Scientist: How does a helical binder grip a surface that mixes oily side chains with loops full of polar backbone groups? Covering the first is favorable, but burying the second costs them their water. That is the problem at this site on the probable endopeptidase p60 from Clavibacter sp., and we have a 92-residue minibinder to work with.

The target sequence is: MAFAKKQVLARKPYVWGDEGPNTFDCSGLVYAAYRSAGLGWPNWDRLNSSLYFSYTKHVPLSQLEPGDLLFYSYKGTVNTIHHISIYAGNGMMWEANSKDKGLLFSNIYSVKGLMPYGGRV

The starting binder is: QSLLEALRFFRRMLRILRGLRAYYRRNGRFPPEVKEGFRRMARESKSEDMRHFAHSMLNVFDYESNIERLLESHIQLMERGERAILEALRAQ

Here is the predicted structure of the unmutated complex.
Amino acid sequence: MAFAKKQVLARKPYVWGDEGPNTFDCSGLVYAAYRSAGLGWPNWDRLNSSLYFSYTKHVPLSQLEPGDLLFYSYKGTVNTIHHISIYAGNGMMWEANSKDKGLLFSNIYSVKGLMPYGGRV
Amino acid sequence: QSLLEALRFFRRMLRILRGLRAYYRRNGRFPPEVKEGFRRMARESKSEDMRHFAHSMLNVFDYESNIERLLESHIQLMERGERAILEALRAQ
């Protein structure tokens, strides 16, 4: 909450592929959040969206817990995943939707193509 | 944007999915046109949120098995979201 709010107030640009306090993309958001919490896998580096899908335990949407990953795809296949986010509970998520929009808190159906399984790290 | 808009959106989505669930429970299958119906919605709906919802539903109906279970998981998640929105509105 506070981290995301601070990023919005600073009006930081969203930039694909960058990792750091001034820029985010969707996979970078996941990396930053999990590394700051001391979670994830040993000695892991930032992953792309498809690798996150491959490395997480798949969870039906009815069993999602806050912190689980959400995946969005053009065609329902791993190689068409175009977005990931962090589920926040109650139908909401934290996301970096585009470099023009920055960090957002939004409903889970506000991005195209939600896949019917989430991912537990 | 607003809690009321979010509530209307969730309720509209739920009405559609509950209808499909009821159809499945009566017939043992989904309507034959269900995928084309969501394709049309994804192309033609004036609501961006409804177009996104339609694409999410195509990701359900493109599975080879367990479609009813996947649909149910969406319904349960949306019901939790609707309840949370209603609670937020009543706290105002």

Colleague: Every structure and outcome here comes from a computer model's judgment of the interface, not from measurement. Each trial makes swaps in the binder and is compared with the working design, the best up to that point.

Scientist: Would you expect Tyr63Asn/His74Asn to help the binder engage the target?

Colleague: No, it should hinder engagement, and the model cannot place this variant with confidence. In the starting design, the binder's loop residue Tyr63 lies against target Pro116 and Tyr117. His74, in helix 4, touches target Leu61, Tyr109 and Leu114 and hydrogen-bonds to Tyr109. Replacing both rings with small amides probably gives up useful surface, though neither swap can be blamed alone.

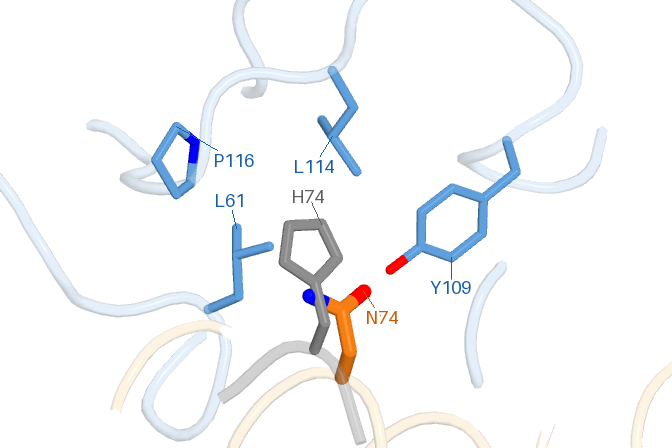
His74Asn, laid onto the earlier design's pose near target Leu61, Tyr109, Leu114 and Pro116, with the old side chain gray, the new one orange and target residues blue. Here and below, any dashes link polar atoms that lie close in one sampled model; only those that persist from model to model count as bonds in the text.

Scientist: Can you tell me whether Leu70Phe/Ala84Gln makes it a weaker binder?

Colleague: Yes, it is predicted to be weaker, with no reliable placement. Both positions are in helix 4, where Leu70 rests on target Pro116 and Tyr117, and Ala84 on target Asn90. Both replacements are larger, so crowding at either spot is plausible.

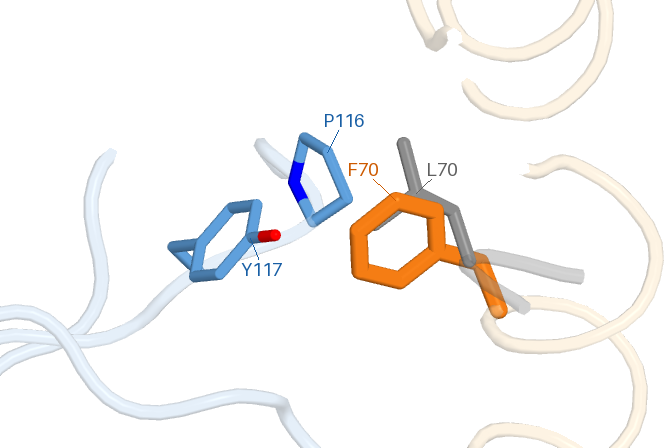
Leu70Phe beside target Pro116 and Tyr117.

Scientist: What happens to binding in the Ser56Phe/Ser73Arg variant?

Colleague: It likely goes down, and the docking is again uncertain. The binder's Ser56, in helix 3, touches target Tyr109 and Leu114 and hydrogen-bonds to the Leu114 backbone. Its Ser73, in helix 4, meets target Leu61 and Ser62. Phenylalanine cannot make that hydrogen bond with its side chain, and either large residue may lack room. The starting design stays as the working design.

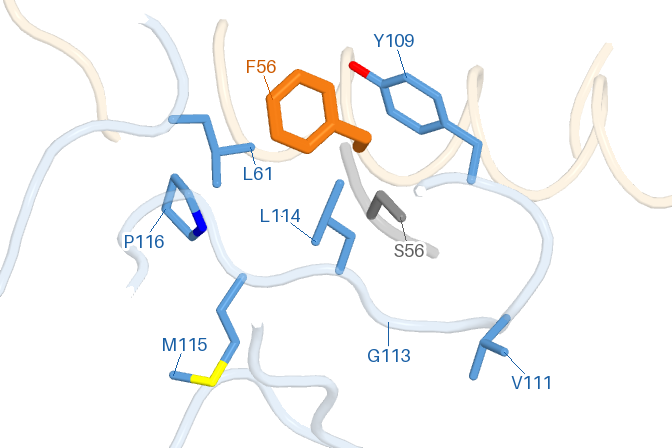
Ser56Phe among target residues including Tyr109, Gly113 and Leu114.

Scientist: Does Asn59Ile/Arg69Glu strengthen the binder's hold?

Colleague: Yes, in the prediction it does, and both swaps enter the working design. Asn59, in helix 3, hydrogen-bonds to target Ser73 and to the backbone of target Gly76, Gly113 and Leu114. Ile59 gives up those bonds and nestles against the two glycines. Glycine leaves the backbone open to close approach, so a nonpolar side chain may fit well without paying to shed water. Binder position 69 has no lasting target contact either way, but the charge reversal could still contribute.

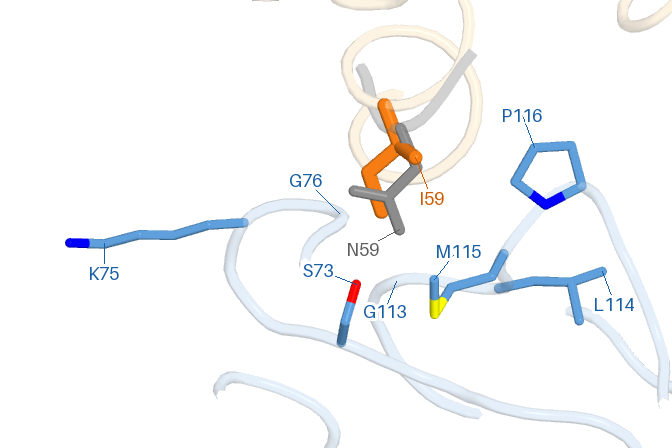
Asn59Ile near target Ser73, Gly76, Gly113 and Leu114.

Scientist: Should I prioritize Tyr24Phe/Ile59Asn when choosing binders to make?

Colleague: No, deprioritize it; predicted binding falls sharply, and no trustworthy pose emerges. Restoring asparagine removes the isoleucine that covers target Gly76 and Gly113, which fits the idea that this spot prefers a nonpolar partner. However, Tyr24 in helix 1 also loses its hydroxyl. It has no steady contact with the target but could matter to the binder's fold.

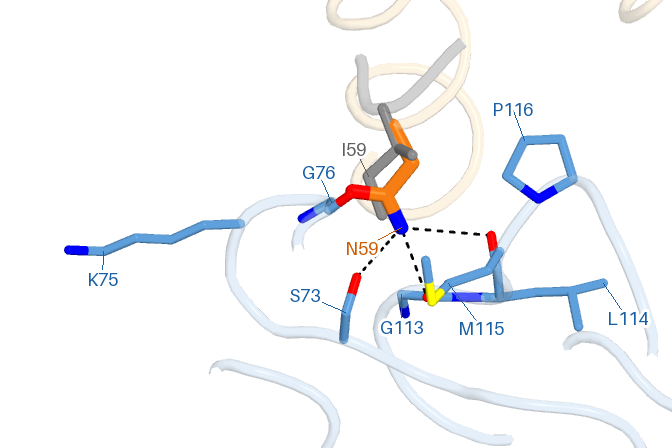
Ile59Asn near target Ser73, Gly76, Gly113 and Leu114.

Scientist: True or false: Leu77Ile strengthens binding.

Colleague: True, predicted binding improves greatly, and Ile77 joins the working design. In helix 4, Leu77 sits in a hydrophobic patch of target Leu61, Leu64, Tyr87 and Ile108. Ile77 keeps all of these but Leu64, so added contacts don't explain the gain. Isoleucine is the same size but branches nearer the backbone, and I infer that this shape seats better.

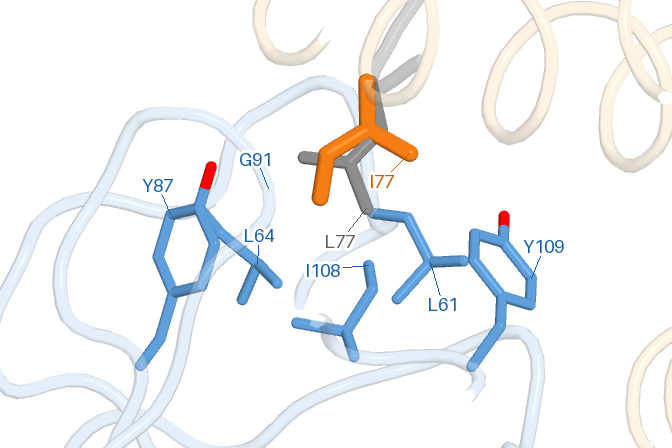
Leu77Ile with target Leu61, Leu64, Tyr87 and Ile108.

Scientist: Would you expect Phe10Trp to help engagement?

Colleague: Yes, it should help, and it is carried forward. In the working design, Phe10 of helix 1 only grazes target Gly91 and Asn107. Trp10 lies against target Gly91 and Tyr109. The larger ring system seems to span a gap that phenylalanine leaves open, outweighing a lost contact between binder Ser73 and target Leu61.

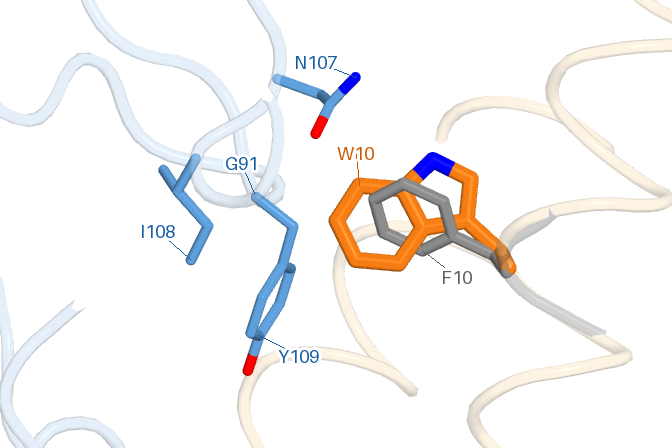
Phe10Trp near target Gly91, Asn107 and Tyr109.

Scientist: I wonder whether Ser56Asn makes it a weaker binder.

Colleague: Yes, much weaker by prediction. Like serine, Asn56 touches target Leu114 and hydrogen-bonds to its backbone, and it adds bonds to the backbone of target Val111 and Gly113. Elsewhere, though, binder Tyr63 loses target Tyr117, and binder Arg80 no longer packs against target Ser62. The larger side chain may nudge the binder out of position, a cost that extra hydrogen bonds don't repay.

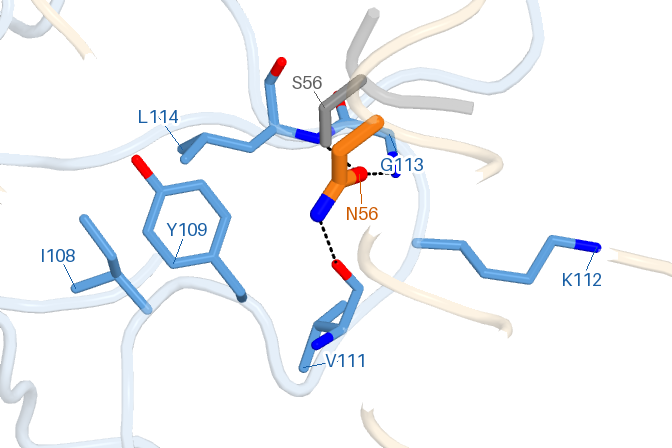
Ser56Asn beside target Val111, Gly113 and Leu114.

Scientist: What happens to binding with Arg80Glu?

Colleague: It likely stays put, so Arg80 remains. This helix 4 arginine lies against target Ser62 and hydrogen-bonds to its backbone. Glu80 instead bonds to target Tyr87 and the backbone of target Asn90, which it also touches, while binder Ser73 loses target Ser62. With neutral polar partners available for either charge, one arrangement apparently substitutes for the other.

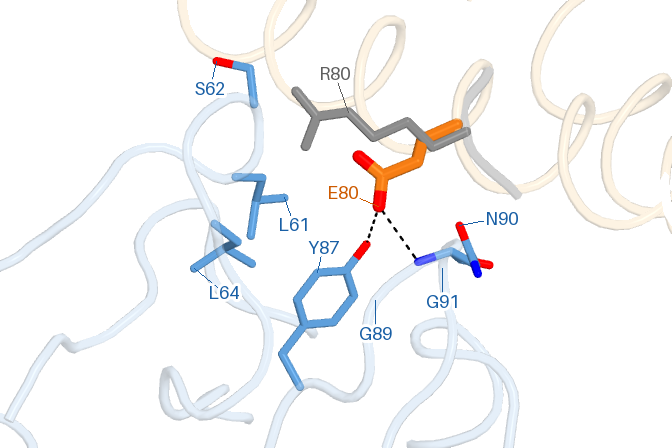
Arg80Glu among target Ser62, Tyr87 and Asn90.

Scientist: Does Gly81Ala strengthen the hold?

Colleague: No, modelled binding stays roughly where it is, and the swap is not kept. Alanine usually stabilizes a helix better than glycine, but either residue at this point in helix 4 only brushes target Asn90 and Gly91. The methyl group seems to find little to cover.

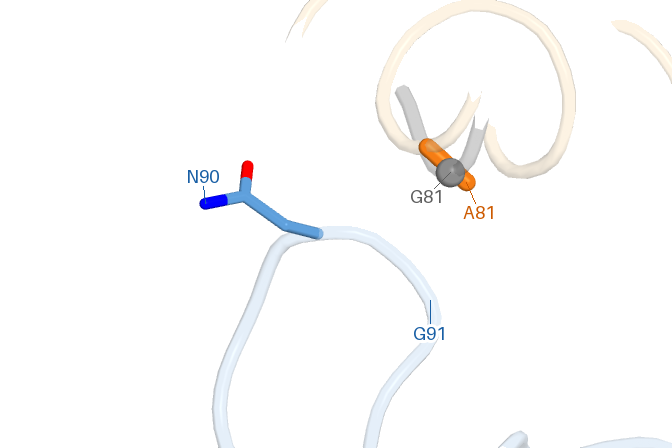
Gly81Ala near target Asn90 and Gly91.

Scientist: Should I prioritize Leu70Gly?

Colleague: No, predicted binding falls. Leu70 covers target Pro116 and Tyr117, whereas glycine hardly reaches Pro116. The neighbors rearrange: binder Val60 and Glu64 pick up target Pro116, and binder Tyr63 leaves both rings for target Lys75. Binder Ser73 also loses target Ser62. The new contacts apparently don't replace leucine's hydrophobic cover, and glycine may loosen the helix too.

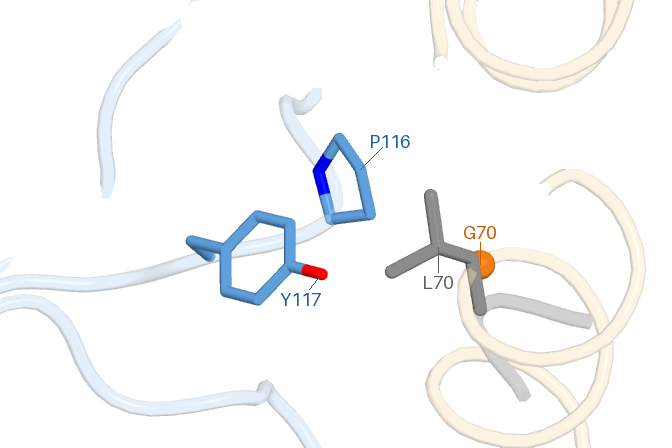
Leu70Gly beside target Pro116 and Tyr117.

Scientist: True or false: Phe9Val/Ser73His strengthens binding.

Colleague: False; the prediction is weaker binding. In helix 1, Phe9 rests on target Tyr109, while Val9 makes no lasting contact. His73 keeps the serine's contact with target Ser62, hydrogen-bonds to it and reaches target Pro60. Binder Glu48 also gains a salt bridge to target Lys101, while binder Tyr63 loses target Tyr117. Removing the ring from position 9 is a plausible cause, but the histidine could share the blame.

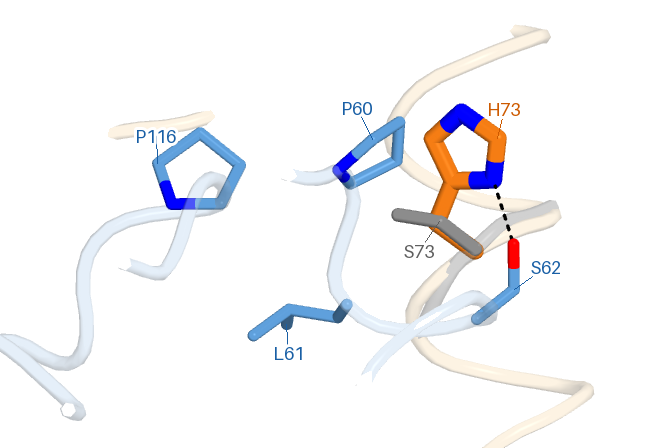
Ser73His in the binder, near target Pro60, Leu61 and Ser62.

Scientist: Would you expect Ile77Val to help engagement?

Colleague: No, predicted engagement seems unaffected, and Ile77 stays. Valine, one carbon smaller, keeps target Leu61 and Ile108 but loses target Tyr87. Both residues branch at the beta carbon and leucine does not, which suggests that shape near the backbone matters more here than reach.

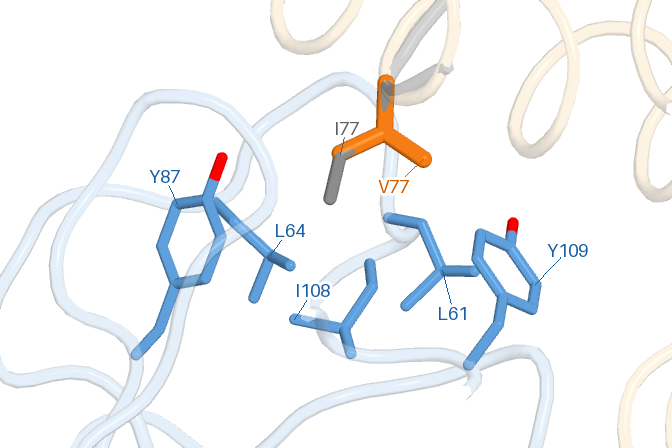
Ile77Val with target Leu61, Tyr87 and Ile108.

Scientist: Can you tell me whether Met78Tyr makes it a weaker binder?

Colleague: Yes, far weaker in the model, which finds no dependable way to dock it. Met78, in helix 4, lies against target Tyr109, as do binder Phe9, Trp10, Met13 and His74. A broad, rigid ring with a polar tip probably cannot fit into so crowded a space.

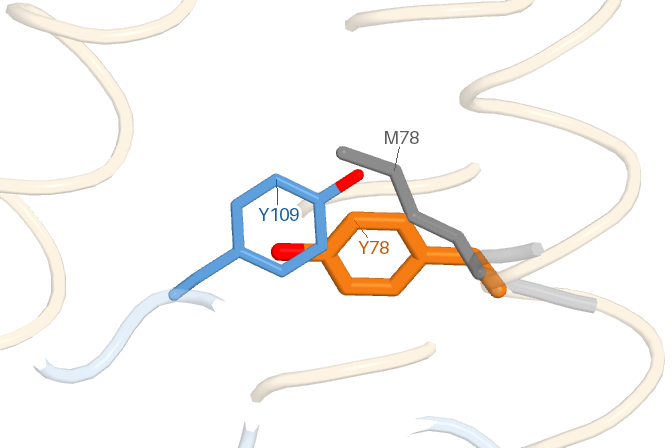
Met78Tyr beside target Tyr109.

Scientist: What happens to binding in the Ser56Ile variant?

Colleague: It likely goes down, and by a lot. Ile56 touches target Tyr109, Gly113 and Leu114 but loses serine's hydrogen bond to the Leu114 backbone. Binder Tyr63 and Leu70 both lose target Tyr117, and binder Gln76 loses target Ser62. Since polar asparagine and nonpolar isoleucine both fare badly and both disturb distant contacts, size looks like the shared problem.

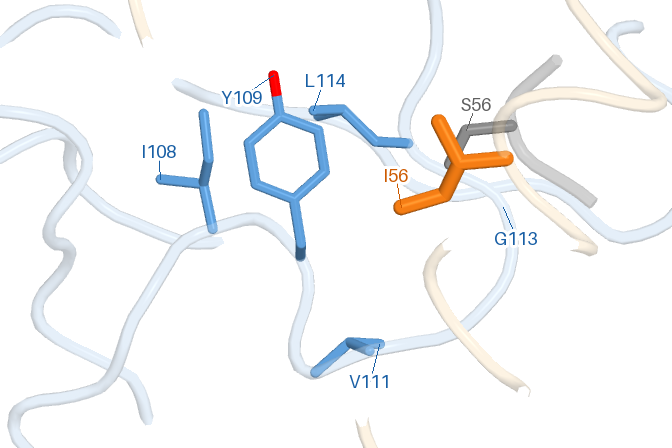
Ser56Ile near target Tyr109, Gly113 and Leu114.

Scientist: Does Gln76Lys/Met78Ile strengthen the hold?

Colleague: No, computed binding is about the same, and neither swap is kept. In helix 4, Lys76 touches target Ser62 as glutamine does, and Ile78 takes over methionine's contact with target Tyr109. Unless the effects cancel, position 78 accepts another aliphatic residue of similar size, in contrast to tyrosine.

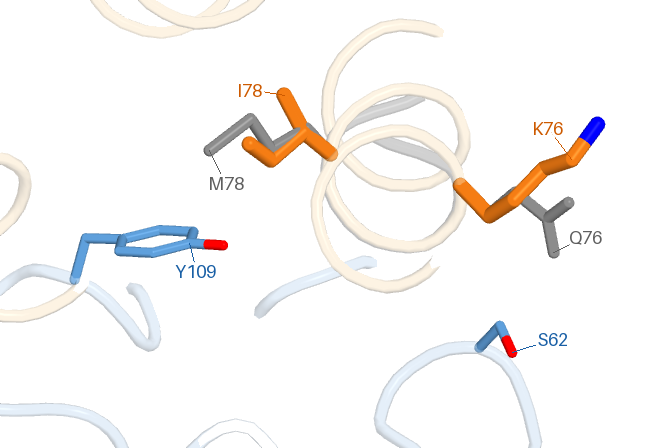
Gln76Lys/Met78Ile with target Ser62 and Tyr109.

Scientist: Should I prioritize Asp49Gly/Gln76Met?

Colleague: There is no particular reason to; predicted binding is unchanged. Asp49, in helix 3, only skims target Asn107, Tyr109 and Ser110, and glycine just skims Tyr109. Met76 keeps the contact with target Ser62, and binder Phe9 gains one with target Asn107. Neither the acid nor the amide appears essential.

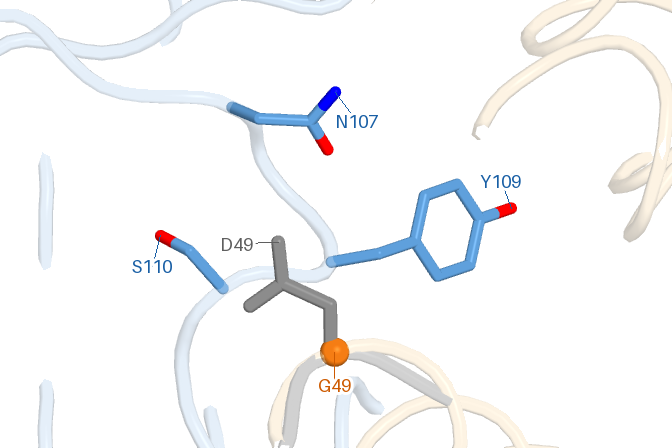
Asp49Gly near target Asn107, Tyr109 and Ser110.

Scientist: True or false: Phe9Ser/Arg80His strengthens binding.

Colleague: False; binding is expected to weaken. Ser9 loses the ring's contact with target Tyr109. His80 gives up arginine's hold on target Ser62 and only brushes target Asn90, without the replacement bonds that glutamate forms. Binder His52 gains a hydrogen bond to the target Tyr109 backbone, and binder Ser73 regains target Leu61, apparently without compensating. Both trials that remove Phe9 fare worse, but each includes a second swap.

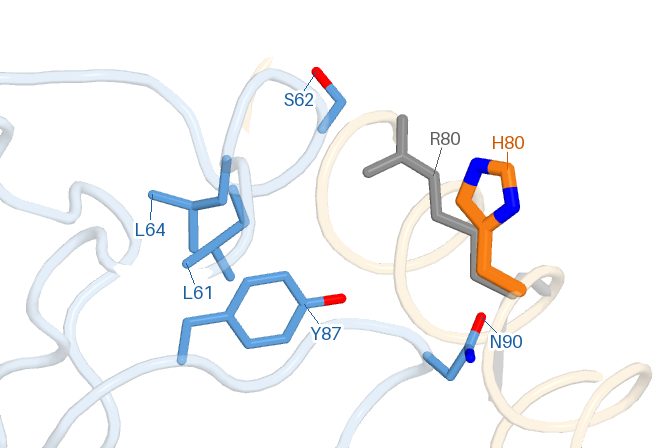
Arg80His among target Ser62, Tyr87 and Asn90.

Scientist: Would you expect Gln76Val/Ile85Ala to help engagement?

Colleague: No, engagement looks unaffected in the prediction, so the working design stands. Val76 still touches target Ser62, and position 85, farther along helix 4, has no steady target contact with either residue. Binder Phe9 gains target Asn107, while binder Arg80 stops packing against target Ser62. Position 76 seems to accept quite varied chemistry.

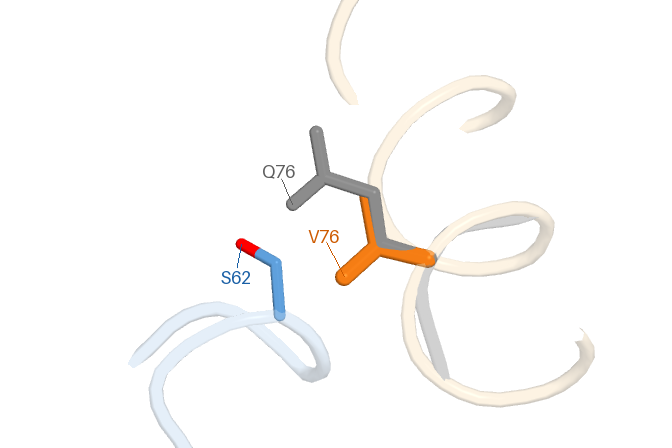
Gln76Val beside target Ser62.

Scientist: Which design comes out best overall?

Colleague: The one carrying Phe10Trp/Asn59Ile/Arg69Glu/Leu77Ile. It is predicted to bind far better than the starting design, and its interface is modelled with confidence.

Its sequence is: QSLLEALRFWRRMLRILRGLRAYYRRNGRFPPEVKEGFRRMARESKSEDMRHFAHSMLIVFDYESNIEELLESHIQIMERGERAILEALRAQ

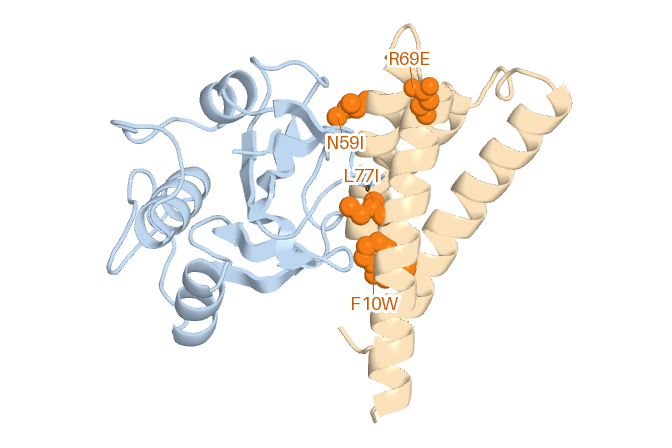
The whole final complex, with the target pale blue, the binder pale orange and the side chains that differ from the start as orange spheres.

Scientist: So what does this target want from a binder?

Colleague: The predictions favor closely fitted nonpolar surfaces. Target Tyr109 is the hub, surrounded by binder Phe9, Trp10, Met13, Phe53, His74 and Met78. There they favor tryptophan at 10, a medium aliphatic residue at 78 and, less certainly, keeping the rings at 9 and 74. The patch around target Leu61 and Ile108 suits a beta-branched isoleucine or valine at binder position 77.

Binder Leu70 and Tyr63 cover target Pro116 and Tyr117, with the clearer evidence for leucine. Binder position 56 does best as a small serine bonded to the target Leu114 backbone. Isoleucine at 59 appears to suit target Gly76 and Gly113, though it is never changed alone. Binder position 76 is permissive, and 80 takes arginine or glutamate, each with its own polar partners.

The predictions argue against enlarging binder position 56, putting tyrosine at 78 or stripping the side chain from 70. They also warn against trusting extra hydrogen bonds or contacts when these come at the expense of the fit elsewhere.